The starting design was a 114-residue nanobody directed at a Mycobacterium protein containing the C-terminal domain of transcription elongation factor GreA/GreB. All structures and binding changes described here were computational predictions rather than observations.

Target: MDRLLRTGPAPSDNSDVLPGGTQVTLKFADGEVVTMHVISIVEETPVGREAETLTARSPLALALVGHKAGDKVTYSTPQGESQVELVALKLPK

Starting nanobody: DVQLQESGGGLVQAGGSLRLSCAASGSVDGFNMMGWWRQAPGKEREFVARISYDRLTALADSVKGRFTISIDSAENTLALQMNRLKPEDTAVYYCFALYFGRYWGQGTQVTVSS

This is the structural model for those sequences.
């Protein structure tokens, strides 16, 4: 499929989602630090890492787009606002 | 800030069926992923099944064709339908949810007798 010939103005580039293969190290509100593996399709899931996978278009993954290491992402809970910290981000080659 | 509670475990004969449910305090439609893991005595917790935000599912090879994972938005629950159960399926089954945190239920015992 040729993206350059399909429509009028060029579509947004892949900066709308984290690329598959991205690793994000998150510090959750309870203090747990976990390296999550961003996947574009379920077949990209690392063996044995199913609890540490994050699909690229899921709410948490989208909330991390445009952030860098050291940033905190605020989210709402019934008890008020809370935060998850982006400790490290490693893009794929 | 998300609480998960499993139900539906019990004792069943080999070849039988059980349906596990997981009630969540947050909306199941808003989670990045939900799933089921299990732990047999003396073994590490192992993946069973998951359902992603876009409703694509993945199952462990050992349960493919026998187990089905689903979300019931009306009841706000995650379910695991377990058919053709084997003694090897005996374990504590844990519900898992990923939101902006990682949340585990307390587990429900499934025992499959021969």
């Amino acid at each position: 499929m040729d993206r350059l010939l399909r429509t009028g103005p060029a579509p947004s580039d892949n900066s709308d989602v984290l690329p598959g293969g991205t690793q994000v190290t998150l510090k959750f509100a309870d203090g747990e630090v976990v390296t999550m593996h961003v996947i574009s399709i379920v077949e990209e899931t690392p063996v044995g890492r199913e609890a540490e996978t994050l699909t690229a278009r899921s709410p948490l993954a989208l909330a991390l787009v445009g952030h860098k290491a050291g940033d905190k992402v605020t989210y709402s809970t019934p008890q008020g606002e809370s935060q998850v910290e982006l400790v490290a981000l490693k893009l794929p080659k | 800030d998300v609480q998960l509670q499993e139900s539906g475990g019990g004792l069943v004969q080999a070849g039988g069926s059980l349906r596990l449910s997981c009630a969540a305090s947050g909306s199941v439609d808003g989670f990045n992923m939900m799933g089921w893991w299990r732990q047999a005595p003396g073994k590490e917790r192992e993946f069973v099944a998951r359902i992603s935000y876009d409703r694509l599912t993945a199952l462990a090879d050992s349960v493919k064709g026998r187990f089905t994972i689903s979300i019931d938005s009306a009841e706000n629950t995650l379910a695991l339908q377990m058919n053709r159960l084997k003694p090897e399926d005996t374990a504590v089954y844990y519900c898992f949810a990923l939101y902006f945190g990682r949340y585990w239920g307390q587990g429900t015992q499934v025992t499959v007798s021969s």

Residues are numbered sequentially along each chain, without an antibody numbering scheme. The nanobody's CDR3 set Phe100 against target Pro59, Leu60, Ala63 and Tyr75, and Leu98 against Met36, while its Arg102 formed salt bridges with target Glu32 and Glu52. Binder Asn32 (CDR1) and Tyr53 (CDR2) lay around target Ser58, and binder Arg50 hydrogen-bonded to target Thr45 and Thr53. The target's Glu50–Ala51 loop rested on binder Met33, Trp37, Phe47 and Phe96.

## Gly30→Arg + Phe100→Val

Making Gly30→Arg + Phe100→Val was predicted to compromise binding severely. In CDR1, Gly30 had only grazed target Pro59, whereas Phe100 had covered a hydrophobic patch. The double mutant could not be placed reliably on the target, so neither mutation could be blamed individually, and the starting design remained the running best.

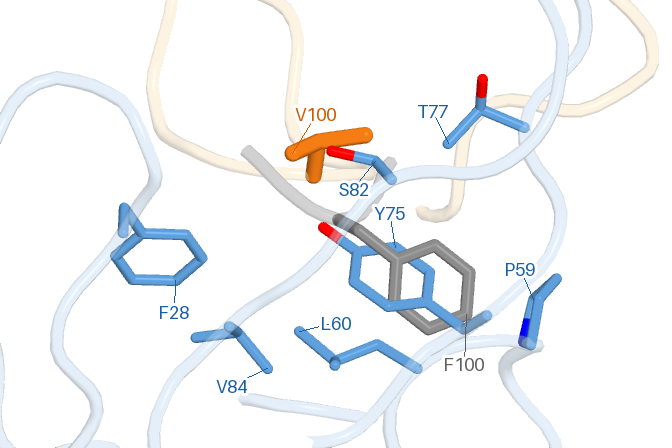
Phe100→Val near target Pro59, Leu60 and Tyr75, with the old side chain gray, the new one orange and target residues blue. Only one of the repeated predictions is pictured each time, with dashes for its possible hydrogen bonds; a bond that most other predictions lack is treated as absent in the text.

## Leu56→Glu

Bearing Leu56→Glu, the nanobody was predicted to bind more strongly, and it became the running best. This CDR2 position lay against target Val42 both before and after. Glutamate can offer its methylene groups to a hydrophobic neighbour while leaving its charge in water, but the unchanged contact did not explain the gain.

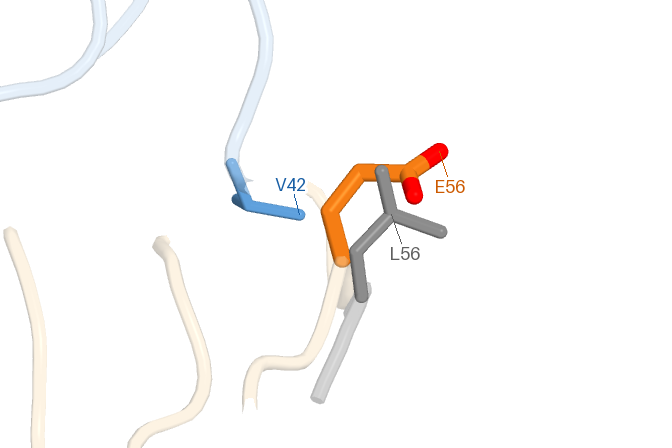
Leu56→Glu beside target Val42.

## Gly101→Trp

With Gly101→Trp, predicted binding suffered greatly. The CDR3 glycine had made only slight contact with target Phe28, and the variant had no dependable pose. There may have been no room for an indole ring, or the loop may have needed a backbone conformation that glycine adopts most easily.

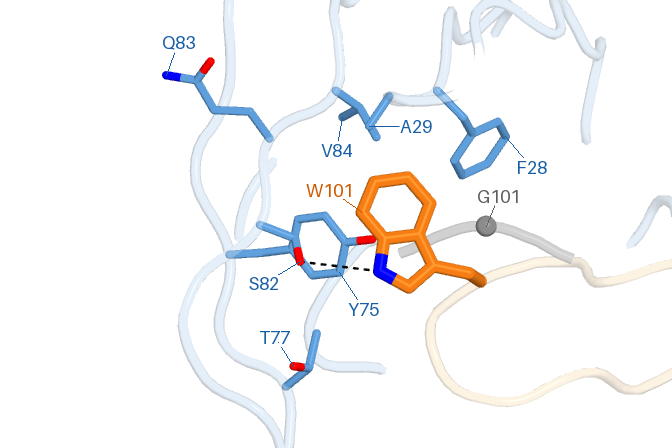
Gly101→Trp near target Phe28, Tyr75 and Val84.

## Tyr99→Asp

Modelled affinity for Tyr99→Asp was lower than for the running best. This CDR3 tyrosine had rested on target Thr77 and Pro78, with a backbone hydrogen bond to Tyr75; aspartate merely brushed Leu60 and Thr77. Binder Phe100 also lost contact with target Thr77, and binder Glu56 came near the like-charged target Glu43. A carboxylate was probably poorly suited to this largely uncharged surface.

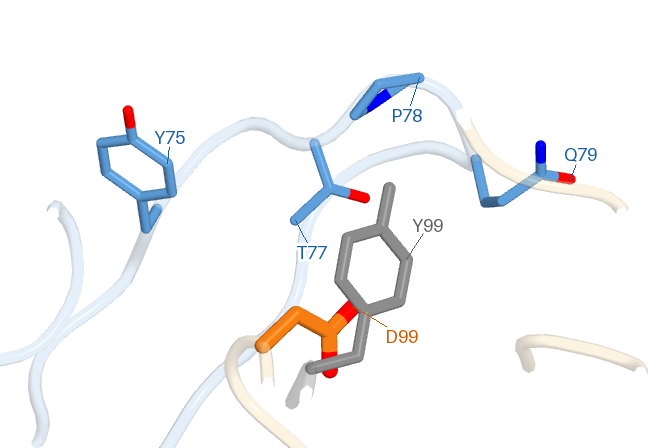
Tyr99→Asp beside target Tyr75, Thr77 and Pro78.

## Asn32→Asp

The Asn32→Asp variant was a stronger predicted binder than the running best, and replaced it. Aspartate kept asparagine's contacts with target Leu54, Ser58 and Leu60, including the hydrogen bond to the Leu60 backbone. It added contact with Pro59 and restored a hydrogen bond to Ser58 present in the starting design. Because Pro59 and Leu60 begin a helix, where backbone amides are exposed, a negatively charged acceptor plausibly suited the site.

Elsewhere, binder Arg50 switched to bonding with the backbone of target Glu50 and Thr53, and the backbone of binder Asp1 bonded to target Gln79. Binder Tyr99 and Phe100 left target Thr77.

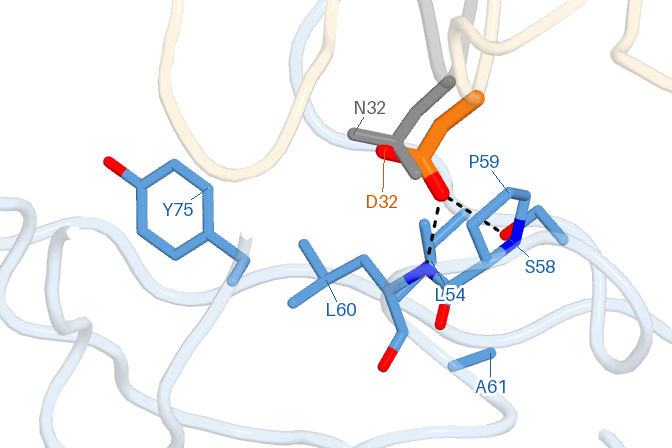
Asn32→Asp among target Leu54, Ser58, Pro59 and Leu60.

## Gly26→Val

Introducing Gly26→Val would probably have weakened binding, according to the prediction. The CDR1 glycine had skimmed target Pro78, and valine made no lasting contact. Binder Tyr99 also lost its packing against target Tyr75 and its hydrogen bond to the Ser76 backbone, suggesting that the β-branched residue disturbed the neighbouring loops.

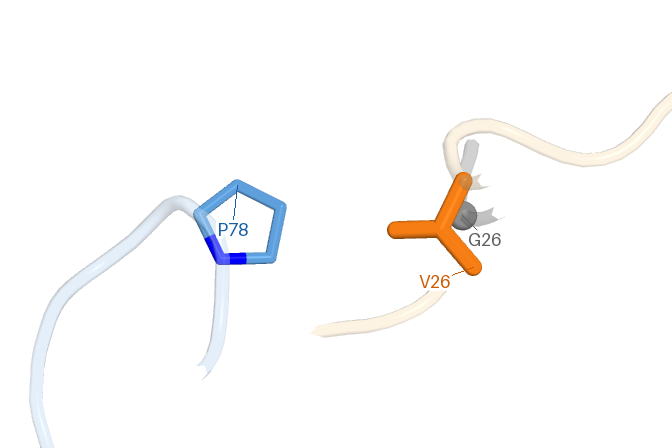
Gly26→Val near target Pro78.

## Tyr103→Pro

Carrying Tyr103→Pro, the nanobody was expected to bind far less strongly. Tyr103, at the end of CDR3, had been in only marginal contact with target Tyr75, yet the variant yielded no credible complex. Proline removes a backbone amide hydrogen and restricts rotation, so it may have distorted the loop that presented Phe100 and Arg102.

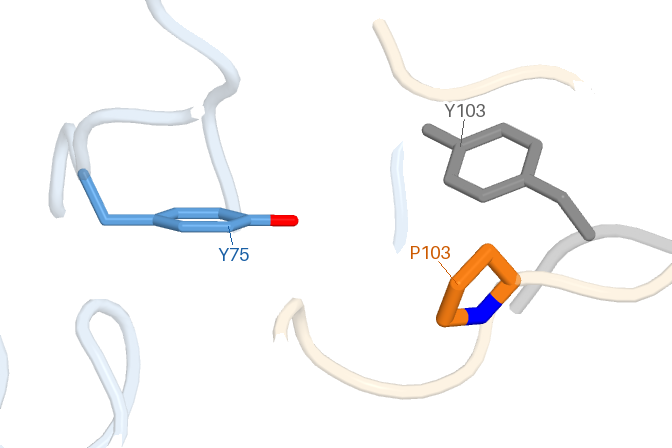
Tyr103→Pro near target Tyr75.

## Asp32→Lys

For Asp32→Lys, computed binding fell sharply. Aspartate had hydrogen-bonded to target Ser58 and the Leu60 backbone, whereas the lysine variant could not be docked with confidence. Asparagine and aspartate are both short and can accept hydrogen bonds at the start of a helix. Lysine, long and positive, probably could not fill that role.

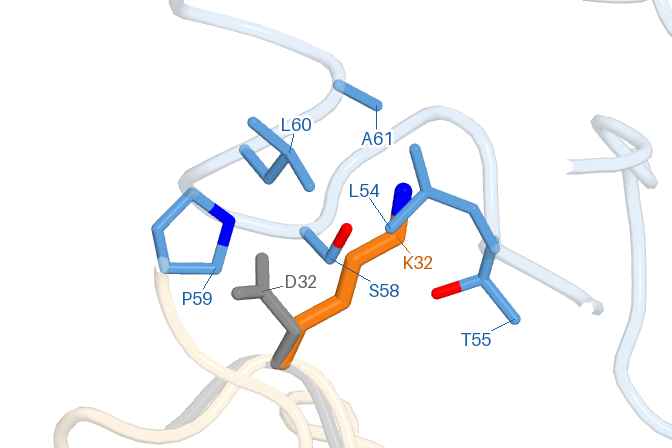
Asp32→Lys laid onto the earlier design's pose, near target Ser58, Pro59 and Leu60.

## Tyr99→Thr

Predicted affinity for Tyr99→Thr was essentially unaltered, and the mutation was not kept. Threonine gave up the contacts with target Tyr75 and the Ser76 backbone and formed no steady replacements. Binder Arg50 also lost its bond to the target Thr53 backbone, and binder Arg102 its packing on target Glu52. The ring thus appeared dispensable, implying that the earlier aspartate penalty arose from charge, although the backgrounds differed.

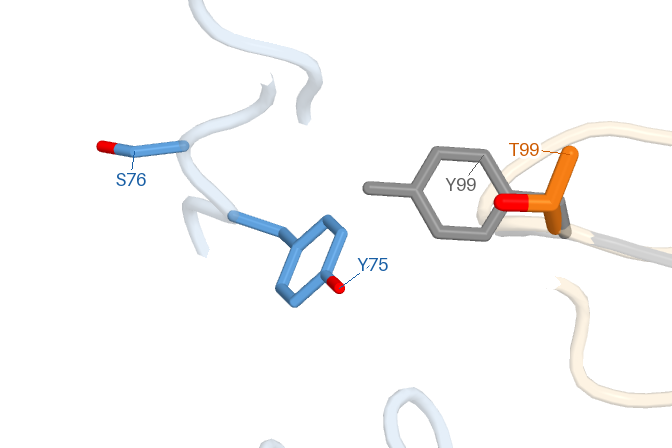
Tyr99→Thr beside target Tyr75 and Ser76.

## Arg102→Met

The Arg102→Met variant was a much weaker predicted binder than the running best, with no reliable pose. Arginine had lain against target Phe28 and Val34, formed salt bridges with Glu32 and Glu52, and hydrogen-bonded to the Ala51 backbone. Methionine could imitate its hydrocarbon stem but not its charged head, so the polar interactions were probably the critical loss.

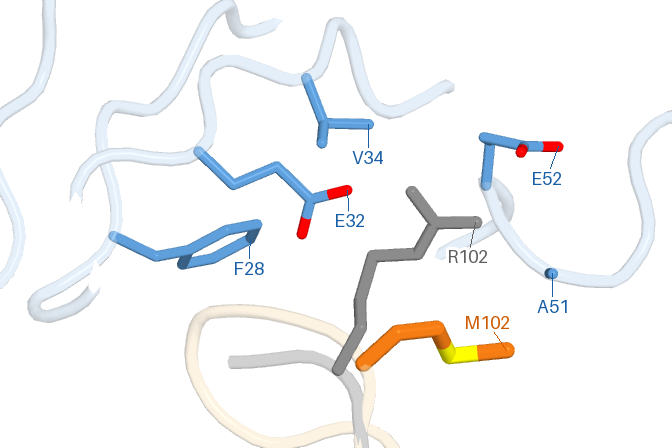
Arg102→Met laid onto the earlier design's pose, near target Phe28, Glu32, Val34 and Glu52.

## Gly26→Asp + Gly30→Arg

Making Gly26→Asp + Gly30→Arg would probably have left predicted binding untouched, and the pair was set aside. Asp26 grazed target Pro78 as glycine had, and Arg30 lightly touched Ser76 and Pro78 as well as Pro59. Binder Arg102 no longer packed against target Glu52. Both CDR1 positions appeared peripheral, and in this context neither had to be glycine.

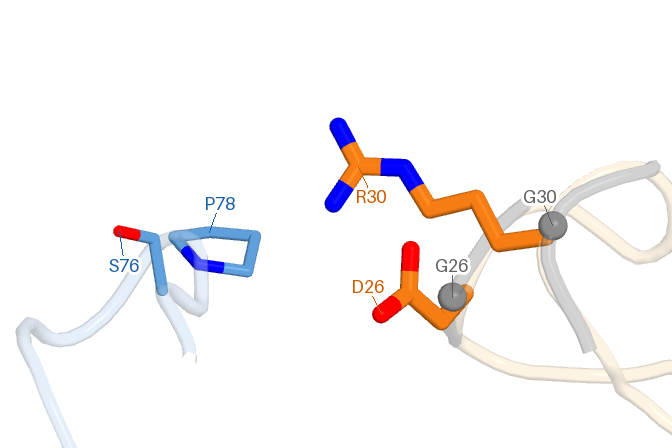
Gly26→Asp + Gly30→Arg near target Ser76 and Pro78.

## Arg50→Thr + Tyr53→Asp

Bearing Arg50→Thr + Tyr53→Asp, the nanobody was modelled as binding far more weakly, and no convincing complex emerged. In CDR2, Arg50 had bonded to the backbone of target Glu50 and Thr53, and Tyr53 had covered Ser58 and Pro59. Threonine probably lacked the reach, and aspartate the flat packing surface, but their effects could not be separated.

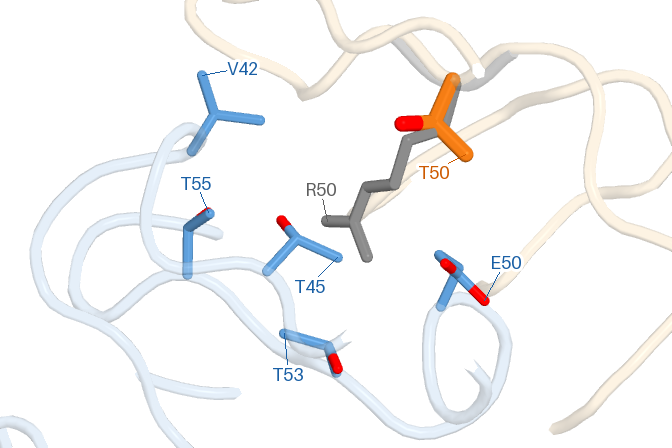
Arg50→Thr laid onto the earlier design's pose, near target Thr45, Glu50 and Thr53.

## Phe100→Val

With Phe100→Val alone, predicted binding was about the same, and phenylalanine was retained. Valine left target Pro59, Leu60, Ala63 and Tyr75 and met Ser82 instead. Binder Tyr99 gained packing and a hydrogen bond with target Thr77, perhaps offsetting this and the contacts lost by binder Asp1, Asp32 and Arg50. Both mutations of the first design had now been tolerated separately, so its poor result may have reflected their combination or the earlier background.

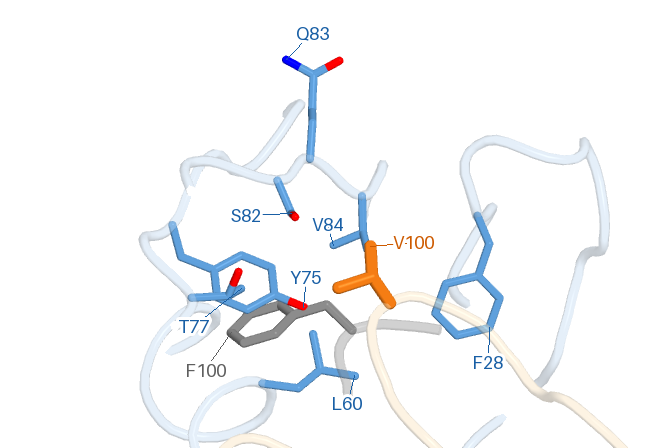
Phe100→Val near target Leu60, Tyr75 and Ser82.

## Gly30→Ser + Asp54→Glu

Computed affinity for Gly30→Ser + Asp54→Glu was improved, and this design became the running best. Ser30, like glycine, only brushed target Pro59. In CDR2, Asp54 had held no stable contact, whereas glutamate, longer by a methylene, hydrogen-bonded to target Thr55. That bond was a plausible source of the gain, though neither mutation was tested alone. Binder Arg50 moved from the backbone of target Thr53 to its side chain, while binder Asp32 and Arg102 lost contact with target Pro59 and Phe28, respectively.

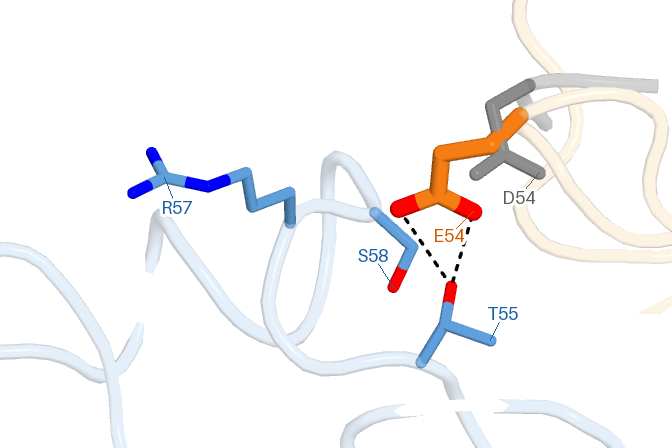
Asp54→Glu beside target Thr55, Arg57 and Ser58.

## Ala58→Arg

The Ala58→Arg variant was about equal to the running best in predicted binding and was not carried forward. Alanine, in CDR2, had not engaged the target steadily. Arginine lay against target Thr45 and hydrogen-bonded to the backbone of Val42 and Thr45, but binder Arg50 lost its bond to target Thr53. The gains and the loss may have cancelled.

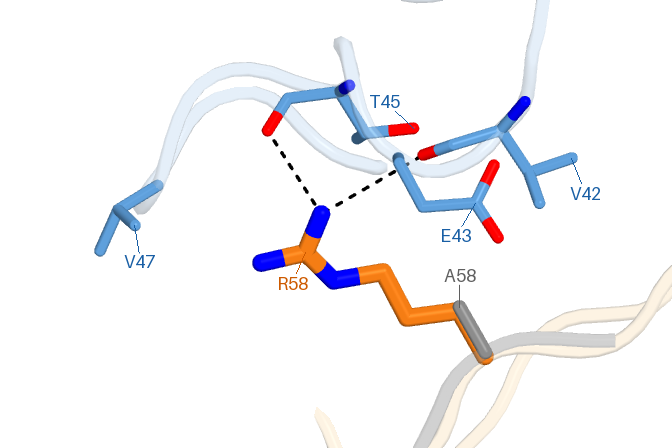
Ala58→Arg beside target Val42, Glu43 and Thr45.

## Phe96→Gly

Introducing Phe96→Gly was predicted to impair binding greatly. At the base of CDR3, phenylalanine had supported target Ala51; glycine made no lasting contact, and binder Arg50 lost its bond to the target Glu50 backbone. Removing the ring probably left a cavity beneath this target loop, and may also have loosened CDR3.

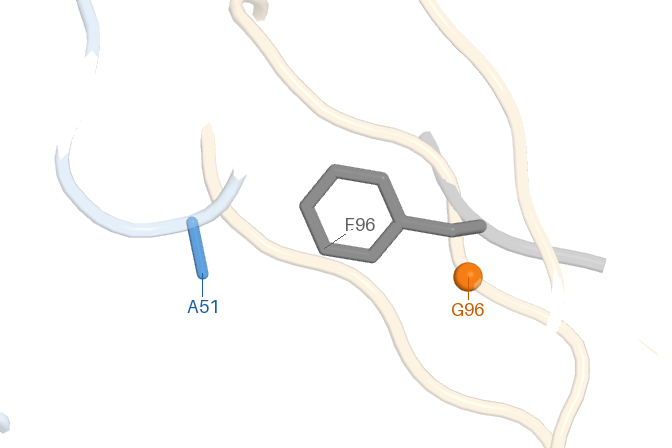
Phe96→Gly beside target Ala51.

## The resulting design

The best design overall carried Gly30→Ser + Asn32→Asp + Asp54→Glu + Leu56→Glu. It had a confidently modelled interface and was predicted to bind far better than the starting nanobody.

Final nanobody: DVQLQESGGGLVQAGGSLRLSCAASGSVDSFDMMGWWRQAPGKEREFVARISYERETALADSVKGRFTISIDSAENTLALQMNRLKPEDTAVYYCFALYFGRYWGQGTQVTVSS

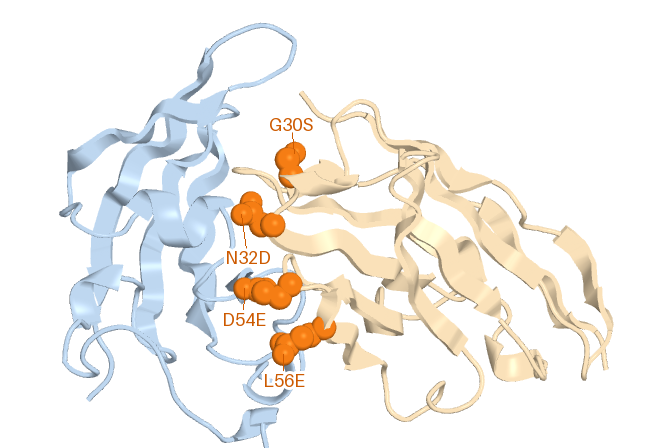
The whole final complex, with the target pale blue, the binder pale orange and the side chains that differ from the start as orange spheres.

For this target, the predictions favored a short hydrogen-bond acceptor at binder position 32, preferably aspartate, facing target Ser58 and the Leu60 backbone. They also favored arginine at 102, paired with target Glu32 and Glu52, and a large hydrophobic residue at 96 beneath target Ala51. In CDR2, they supported keeping Arg50 and Tyr53, although these were tested only together, and placing glutamate at 56 beside target Val42. Glutamate at 54, which reached target Thr55, was favored in combination with Ser30.

Contacts alone were an imperfect guide: Tyr99 could become threonine, and Phe100 valine in the later background, at little predicted cost, while new bonds from Arg58 brought no net gain. The predictions argued most strongly against lysine at 32, methionine at 102, glycine at 96, and tryptophan at 101 or proline at 103, where CDR3 appeared sensitive despite scarcely touching the target. Aspartate at 99 and valine at 26 were also disfavored, though less severely.